Designing an antibody Fv against a bacterial addiction module antitoxin

The surface our antibody covers runs across the N-terminal strand of a bacterial addiction module antitoxin, with a pair of helices on one side and a hairpin loop on the other.

Here is the target: MYTLLAKPAVEKDLYSINPKDLPALNEKIKSLMTQPRQSHTEKLRGTDGYRLRVGKYRILYEIDDKSKTVTVCKVLHRKEAYR

And here is the starting Fv: VH: QVQLQESGPGLVAPSQSLSITCTVSGFSLTDYHVNWVRQPPGKGLEWLGMILSTGSTSYNSALKSRLSISKDNSKSQVFLKMNSLHTDDTARYYCARLVASIMDYWGQGTTVTVSS VL: DIVLTQSPASLSASVGETVTITCRASGNLLAIVAWYQQKQGKSPQLLVYYIDELADGVPSRFSGSGSGTQYSLKINSLQPDDFGSYYCQHQTIRSTFGGGTKLEIK

Structure prediction before any mutation:
């Protein structure tokens, strides 16, 4: 299993999220520990990052297979993720 | 069997530096991460920092200007250094193995007293 | 930075009672929430991880729950061996502990 980490900015991102959406987001983020590359995962062009869709949110994260870490970098609303 | 053991100086004067060694056995530092945690007498646990299996480090934001964590994979040792000690740094210092985002094994801890 | 506030800071209860310890976060947390037990003079030991999963060898009378900013550890049918201190913890790229709860058995 991978160790799940999160950059400090995610703290702020999670604060603005509707509480009813948090369980689904957290379940999907937790799933990255066992399946860091899922069928809905996109590798982001020009970065070492990945994007995973959860409803109206996007989870931006990085995978380091050598250290077995998954680092959540941002949690964005759908509109923000496309800009 | 997985074991971690801390070794430190016991008594240190204020303004000096603290060095603690965590010696591990039963696992490789190239495969697992290590957290450092301290506990002042009669008080709660305070996370100090961690070192990933790759050697990357992360620190408690309030303490990071005084902390340095490093390791020697071949000796199975992790090192904690803290500069500019205050009496408030008196505590029991622990290392703990971090895997899958949990601290599953802890050392017994070593007590460091910062006093004149 | 996230702050974890535990309540109560201490409590006393009788063997056989059920108690609940709470951990309130200053912001919404990821699912990486753990509870540790520390007996007097000993190192902390993992009880619960990922909010509600029991560590190996932990009796089922312990349970964790919560989401968002509110998390709880429940201990059913207290035993004499349950006295000690309990800490909630959240792991990100940094880690944070709650202030602790001291449980005394009457």
């Amino acid at each position: 299993m991978y160790t799940l980490l999160a950059k400090p900015a995610v703290e702020k991102d999670l604060y603005s999220i509707n509480p009813k959406d948090l369980p689904a987001l957290n379940e999907k983020i937790k799933s990255l520990m066992t399946q860091p590359r899922q069928s809905h995962t996109e590798k982001l062009r020009g970065t070492d990052g990945y994007r995973l869709r959860v409803g109206k949110y996007r989870i931006l994260y990085e995978i380091d297979d050598k250290s077995k870490t998954v680092t959540v970098c941002k949690v964005l609303h759908r509109k923000e993720a496309y800009r | 069997q997985v074991q971690l053991q801390e070794s430190g100086p016991g008594l240190v004067a204020p303004s000096q530096s603290l060095s603690i060694t965590c010696t591990v056995s039963g696992f490789s530092l190239t495969d697992y991460h290590v957290n450092w945690v301290r506990q002042p007498p009669g008080k709660g646990l305070e996370w100090l920092g961690m070192i990933l299996s790759t050697g990357s480090t992360s620190y408690n934001s309030a303490l990071k200007s005084r902390l340095s964590i490093s390791k020697d994979n071949s000796k199975s040792q992790v090192f904690l250094k803290m500069n500019s000690l205050h009496t408030d740094d008196t505590a029991r210092y622990y290392c703990a193995r971090l895997v899958a985002s949990i601290m599953d094994y802890w050392g017994q801890g070593t007590t460091v007293t910062v006093s004149s | 930075d996230i702050v974890l506030t535990q309540s109560p800071a201490s409590l006393s209860a009788s063997v056989g009672e059920t108690v609940t310890i709470t951990c309130r976060a200053s912001g919404n947390l990821l699912a990486i929430v753990a509870w540790y037990q520390q007996k007097q003079g000993k190192s902390p030991q993992l009880l619960v991880y990922y909010i509600d999963e029991l560590a190996d060898g932990v009796p089922s009378r312990f349970s964790g729950s919560g989401s968002g900013t509110q998390y709880s550890l429940k201990i059913n049918s207290l035993q004499p061996d349950d006295f000690g201190s309990y800490y909630c913890q959240h792991q990100t790229i940094r880690s944070t502990f709650g202030g602790g709860t001291k449980l005394e058995i009457k």

Every structure and outcome we discuss is a computer prediction, with no laboratory measurement behind it. Numbering is sequential along each chain. Antibody residues carry VH or VL, and residues without a prefix belong to the target.

At the start, VH A100 and VH S101 hydrogen-bond to the strand at T3 and L4, VL I93 meets it at A6, and VH H33 reaches S67 in the hairpin. CDR-L1 lies against the helices around L14 and N26, while CDR-L2 covers K30 and M33. Each candidate is made from the current lead and compared with it.

1. Carrying VH S101I/VL I93R, the binder is predicted to attach far less firmly. VH S101, in CDR-H3, hydrogen-bonds to T3 and the L4 backbone, and VL I93, in CDR-L3, rests on A6 and P8. The variant has no reliable pose. Isoleucine lacks serine's hydroxyl, and arginine brings positive charge near K7, so either could be responsible.

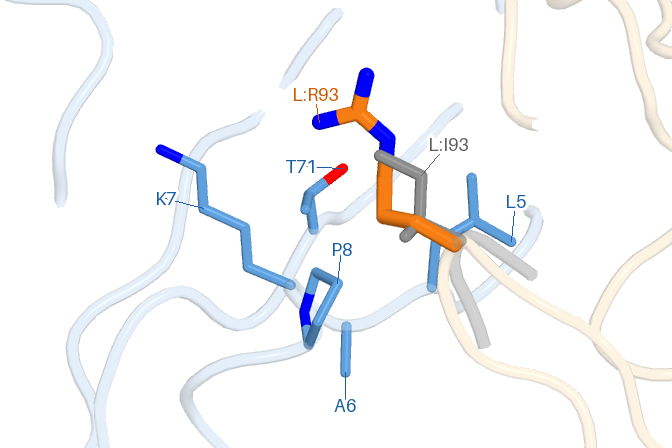
VL I93R beside target A6, K7 and P8, with the old side chain gray, the new one orange and target residues blue. Only one of the repeated predictions is pictured each time, with dashes for its possible hydrogen bonds; some don't hold up in repeat predictions, and the text doesn't count them.

2. Once VH T54G/VL I93E is made, the predicted interaction stays about the same. In CDR-H2, VH T54 only grazes D64 and S67, whereas the glycine backbone hydrogen-bonds to S67. VL E93 keeps the backbone bond with A6 and trades P8 for K7 and T71. VH S101 loses its bond to T3, so gains and losses may cancel.

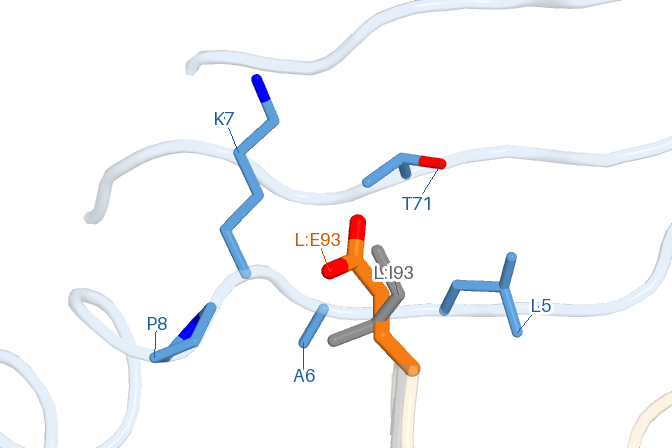
VL I93E with target A6, K7, P8 and T71.

3. The VL E53H variant is expected to bind on par with the current lead. Its salt bridge from CDR-L2 to K30 gives way to a glancing contact, and the bond from VH S101 to T3 again disappears. Apparently neither is essential; exposed salt bridges often contribute little because water competes for the charges.

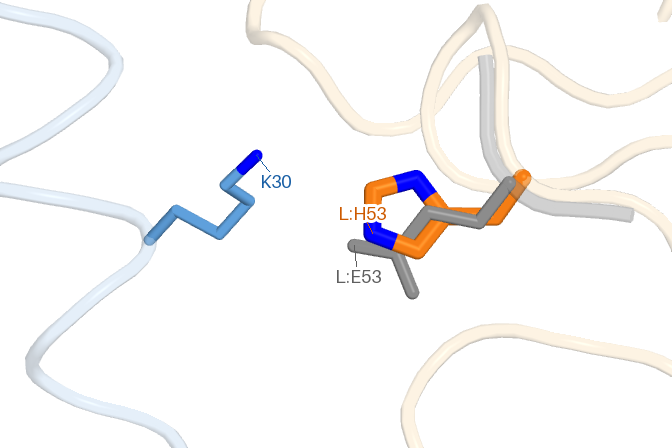
VL E53H next to target K30.

4. Carrying VH S101Y, the binder is expected to attach less firmly, and no dependable pose emerges. Tyrosine has a hydroxyl, but at the end of a large ring, probably too far out to reproduce serine's close bond to the L4 backbone.

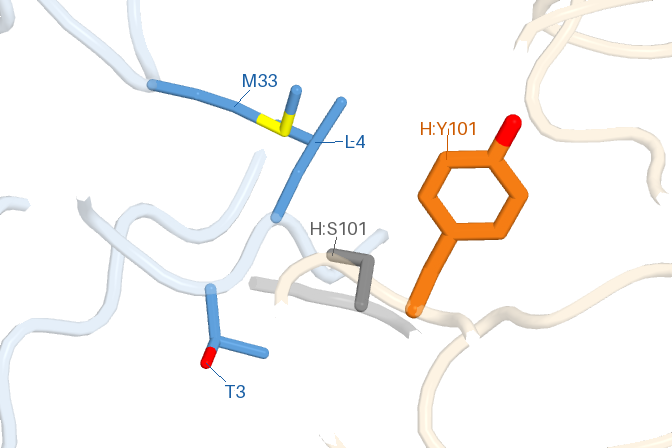
VH S101Y with target T3, L4 and M33.

5. Once VH S101M is made, the modelled interaction is severely undermined, again without a trustworthy pose. Methionine is flexible, but its side chain cannot donate a hydrogen bond. Covering the strand's polar backbone without offering it a partner is a likely cost.

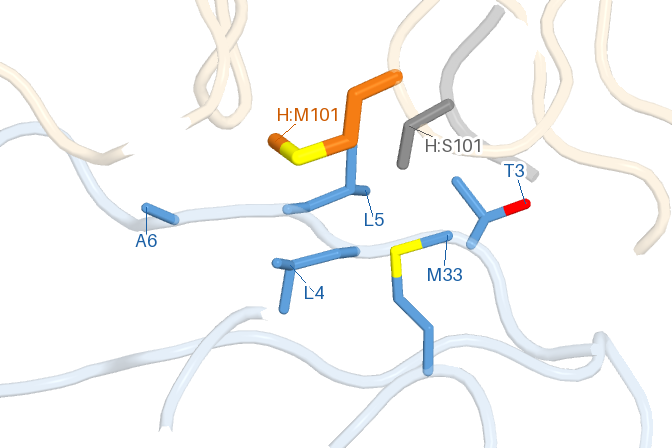
VH S101M near target T3, L4, L5 and M33.

6. The VL L30Q/A31D variant is predicted to bind much more weakly. In CDR-L1, VL L30 sits against L14 and I29, while VL A31 touches N26 and K30 and bonds to N26 through its backbone. The variant cannot be placed with confidence. Glutamine may suit that hydrophobic patch poorly, though we cannot separate its effect from the aspartate's.

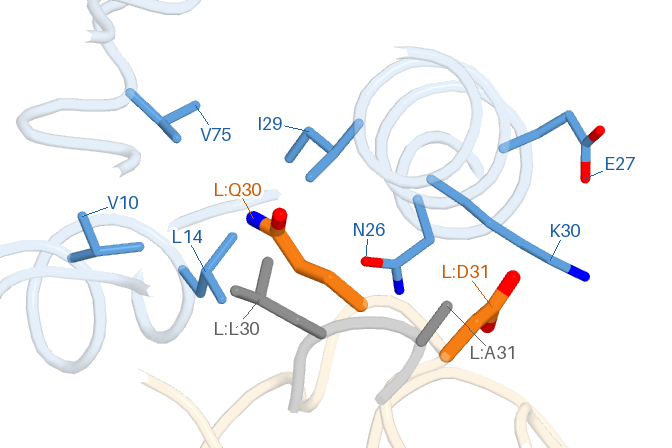
VL L30Q/A31D laid onto the earlier design's pose, with target L14, N26, I29 and K30.

7. Carrying VL L30P/I32L, the binder is predicted to hold far less firmly, and its position becomes uncertain. Proline shortens the side chain facing L14 and I29 and constrains the loop, while leucine reshapes the contact VL I32 makes with L4. Both remain nonpolar, which suggests that shape matters here too.

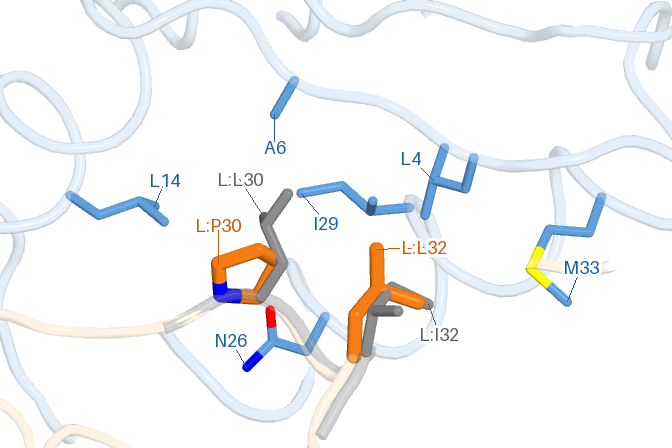
VL L30P/I32L among target L4, L14, I29 and M33.

8. Once VL A31V/I93E is made, the computed interaction is strengthened, and this becomes the current lead. VL V31 keeps alanine's contacts, including the backbone bond to N26, and may fill the space by N26 and K30 better. VL E93 holds A6 and shifts from P8 to K7, a plausible neighbor for an acid. Candidate 2 had that glutamate without a gain, which hints at valine, but its accompanying mutation differed.

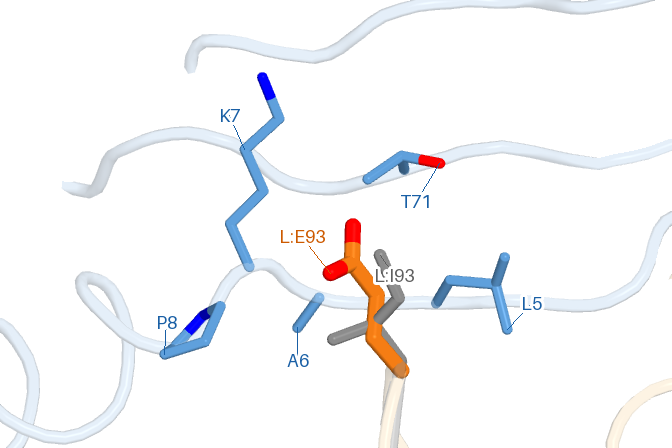
VL I93E beside target A6, K7 and P8.

9. The VH S101T variant is predicted to bind more weakly. Threonine touches L4 but loses the bond to its backbone, perhaps because the added methyl turns the hydroxyl away. VH H33 also leaves T3 and S67 for T69. New contacts from VL D52 to K30 and VL T92 to E11 apparently do not compensate.

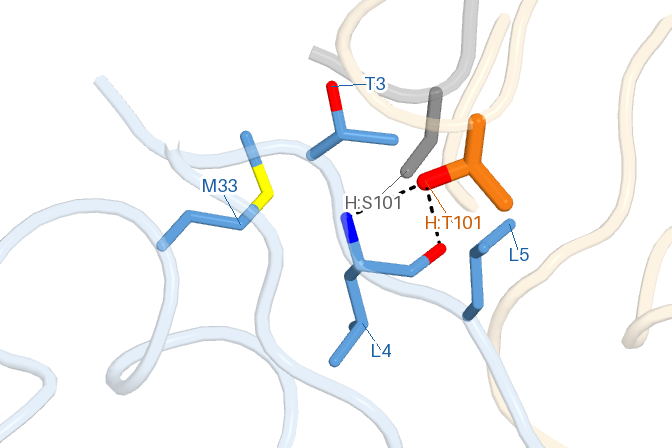
VH S101T with target T3, L4 and L5.

10. Carrying VH T54V/VL E53D, the binder is expected to attach about as firmly. Valine keeps threonine's contact with S67 and adds K66, while aspartate preserves the salt bridge to K30. Both substitutions are conservative, and we keep neither.

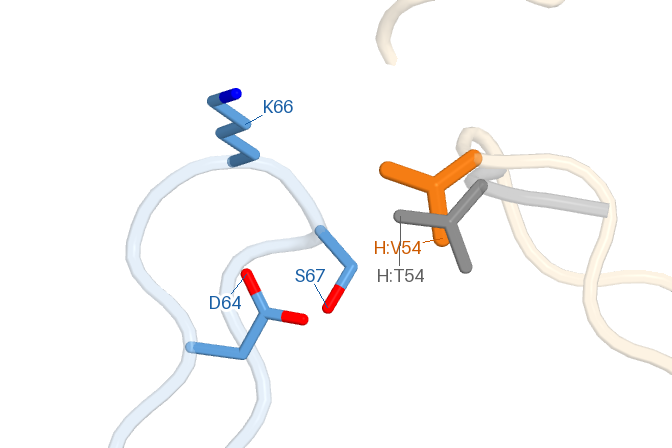
VH T54V beside target D64, K66 and S67.

11. Once VL E93Y is made, the predicted interaction is essentially preserved. Tyrosine lies against L5 instead of A6 and K7, and VH H33 moves from T3 and S67 to T69. The backbone bond with A6 survives, which may explain why such a different side chain is tolerated.

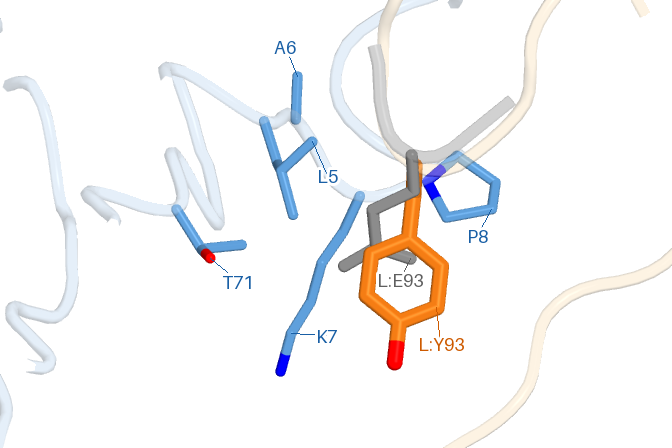
VL E93Y near target L5, A6 and K7.

12. The VH V34F variant is expected to bind much more strongly, and it becomes the current lead. Neither residue at this CDR-H1 position makes steady contact with the target. Elsewhere, VL E93 gains L5 but loses K7 and its backbone bond with A6. These contacts do not explain the gain. Phenylalanine might fill space within VH and steady the loops, but that is conjecture.

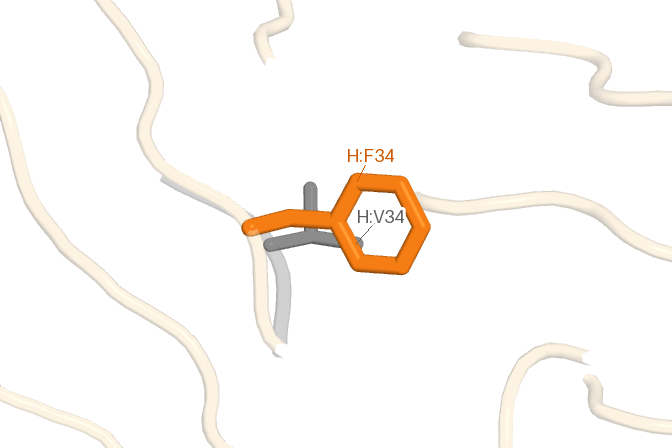
VH V34F, with no target residue close enough to be drawn.

13. Carrying VL N28G/E53D, the binder is predicted to hold with similar firmness. VL N28 touches L14 and L22 and bonds to the L14 backbone; glycine instead makes a backbone bond with E11. Aspartate keeps the K30 salt bridge. VL L30 gains A6 and I29 while VL V31 loses its bond to N26, so the loop seems to resettle without net benefit.

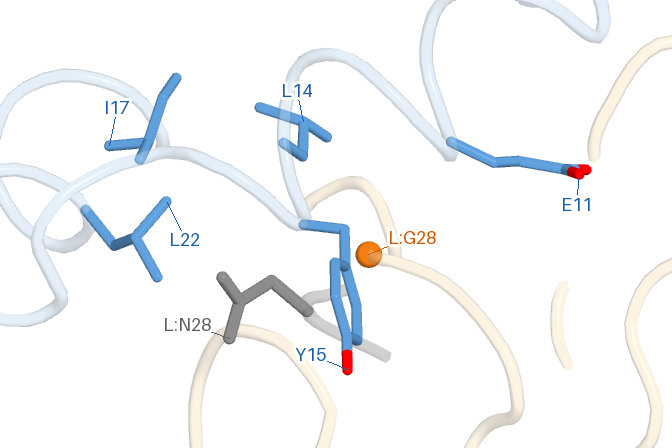
VL N28G with target E11, L14, Y15 and L22.

14. Once VH S101N/VL N28V is made, the modelled interaction is strengthened, giving us a new lead. VH N101 keeps the bond to the L4 backbone and nestles against T3 and L4, though serine's backbone bond to T3 goes. VL V28 gives up a hydrogen bond but covers Y15 as well as L14 and L22, a good match for a nonpolar side chain. VH H33 now bonds to T3, and VL E93 to the A6 backbone. The two mutations arrive together, so we cannot divide the credit.

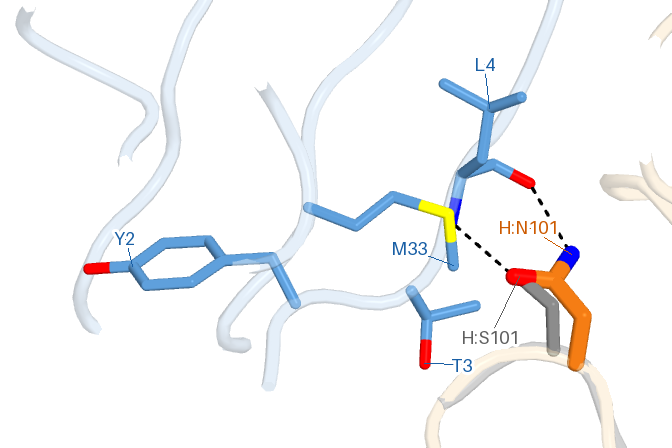
VH S101N beside target Y2, T3 and L4.

15. The VH L52T/N101L variant is predicted to bind far more weakly, and it yields no credible pose. Threonine shrinks the CDR-H2 side chain resting on T69. Leucine is about asparagine's size but lacks the amide that can bond to L4. That fits the earlier results at VH 101, although VH L52T may contribute.

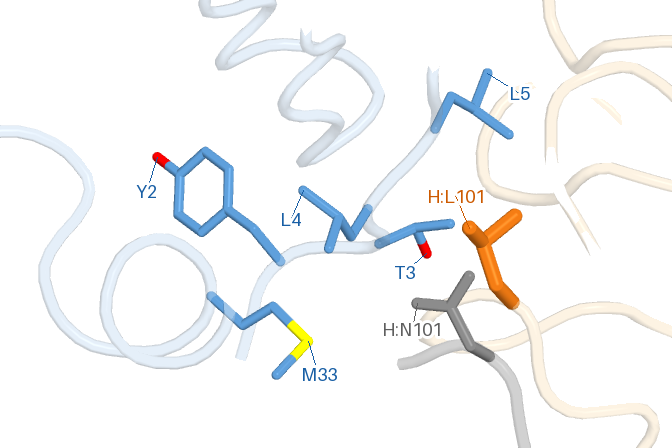
VH N101L with target T3, L4 and L5.

16. Carrying VH T54R/VL L30Y, the binder is expected to attach much less firmly. Arginine keeps K66 and S67 and adds a salt bridge to D64; tyrosine keeps L4 and L14 and adds I29. However, VL V31 loses its hold on N26, and VH N101 its contact with T3. The larger ring may push CDR-L1 out of place, but the arginine could also be at fault.

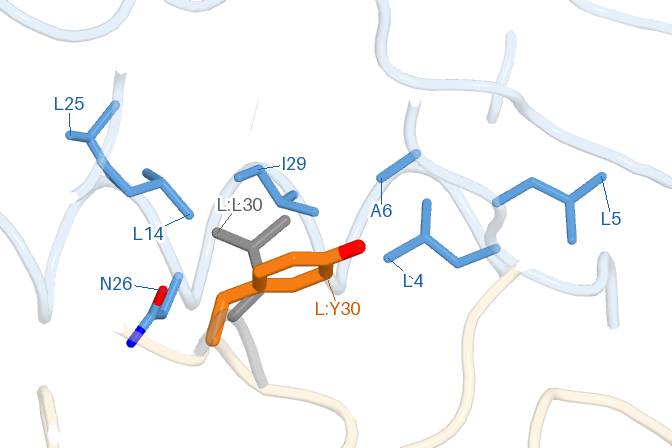
VL L30Y among target L4, L14, N26 and I29.

17. Once VH V99S is made, the computed interaction is little changed. Valine and serine alike only brush T3, so this CDR-H3 side chain seems to matter little to the interface.

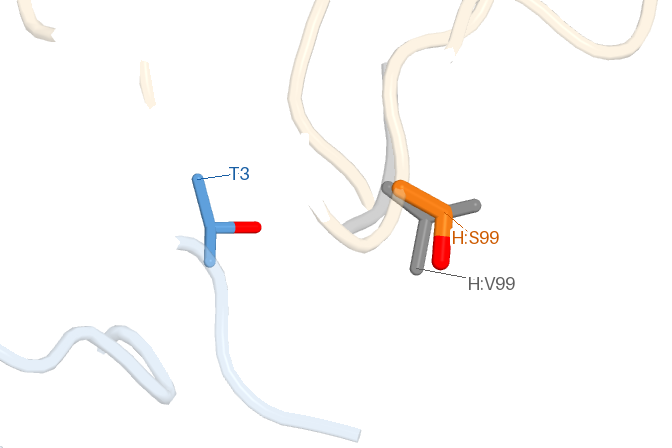
VH V99S near target T3.

18. The VL V31D/Y50H variant is expected to bind on par with the current lead. Aspartate still touches N26 and K30, and the backbone bond to N26 passes to VL L29. Histidine gives up tyrosine's contacts with M1 and M33 but hydrogen-bonds to K30. Aspartate at VL 31 is tolerated here, which points tentatively to VL L30Q as the trouble in candidate 6.

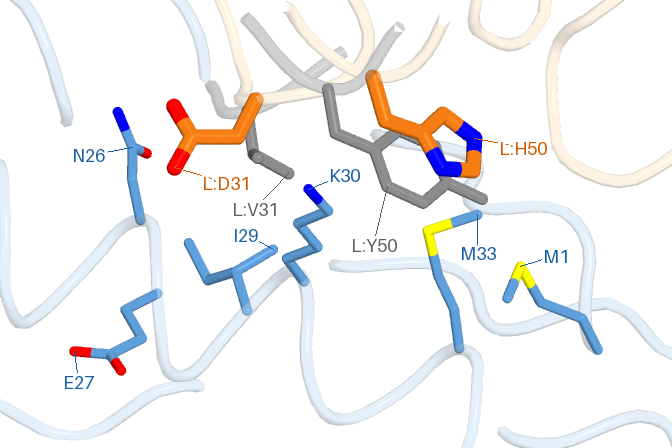
VL V31D/Y50H with target M1, N26, K30 and M33.

The best design overall is therefore candidate 14, carrying VH V34F/S101N and VL N28V/A31V/I93E. It is predicted to bind far more strongly than the starting Fv, with a confidently modelled interface.

Here is its sequence: VH: QVQLQESGPGLVAPSQSLSITCTVSGFSLTDYHFNWVRQPPGKGLEWLGMILSTGSTSYNSALKSRLSISKDNSKSQVFLKMNSLHTDDTARYYCARLVANIMDYWGQGTTVTVSS VL: DIVLTQSPASLSASVGETVTITCRASGVLLVIVAWYQQKQGKSPQLLVYYIDELADGVPSRFSGSGSGTQYSLKINSLQPDDFGSYYCQHQTERSTFGGGTKLEIK

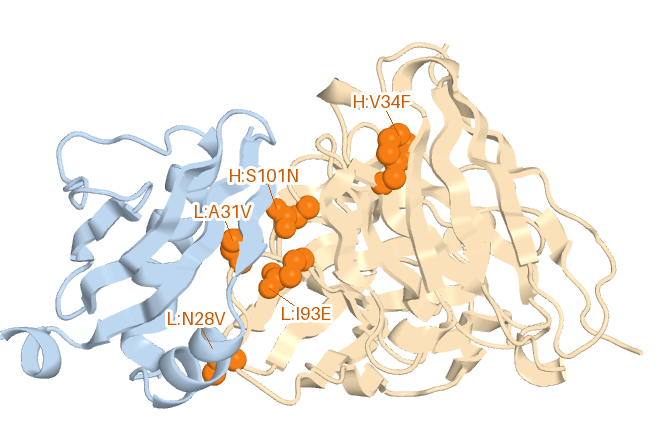
The whole final complex, with the target pale blue, the binder pale orange and the side chains that differ from the start as orange spheres.

So what does this target want from a binder? Along the strand, the predictions favor hydrogen bonds: VH H33 and VH A100 to T3, VL 93 to A6, and a compact polar side chain at VH 101, serine or asparagine, that reaches the L4 backbone. Against the helices, they favor moderately sized nonpolar residues: valine at VL 28 by L14, Y15 and L22, leucine at VL 30, valine at VL 31 and isoleucine at VL 32. They also favor phenylalanine at VH 34, which gives the largest predicted gain without any steady target contact.

There appears to be more freedom at VL 53 and VH 99, and the K30 salt bridge looks optional. The predictions argue against hydrophobic or bulky residues at VH 101, and even against threonine there. They also counsel against replacing VL L30, with the caveat that every change to it comes paired with another mutation.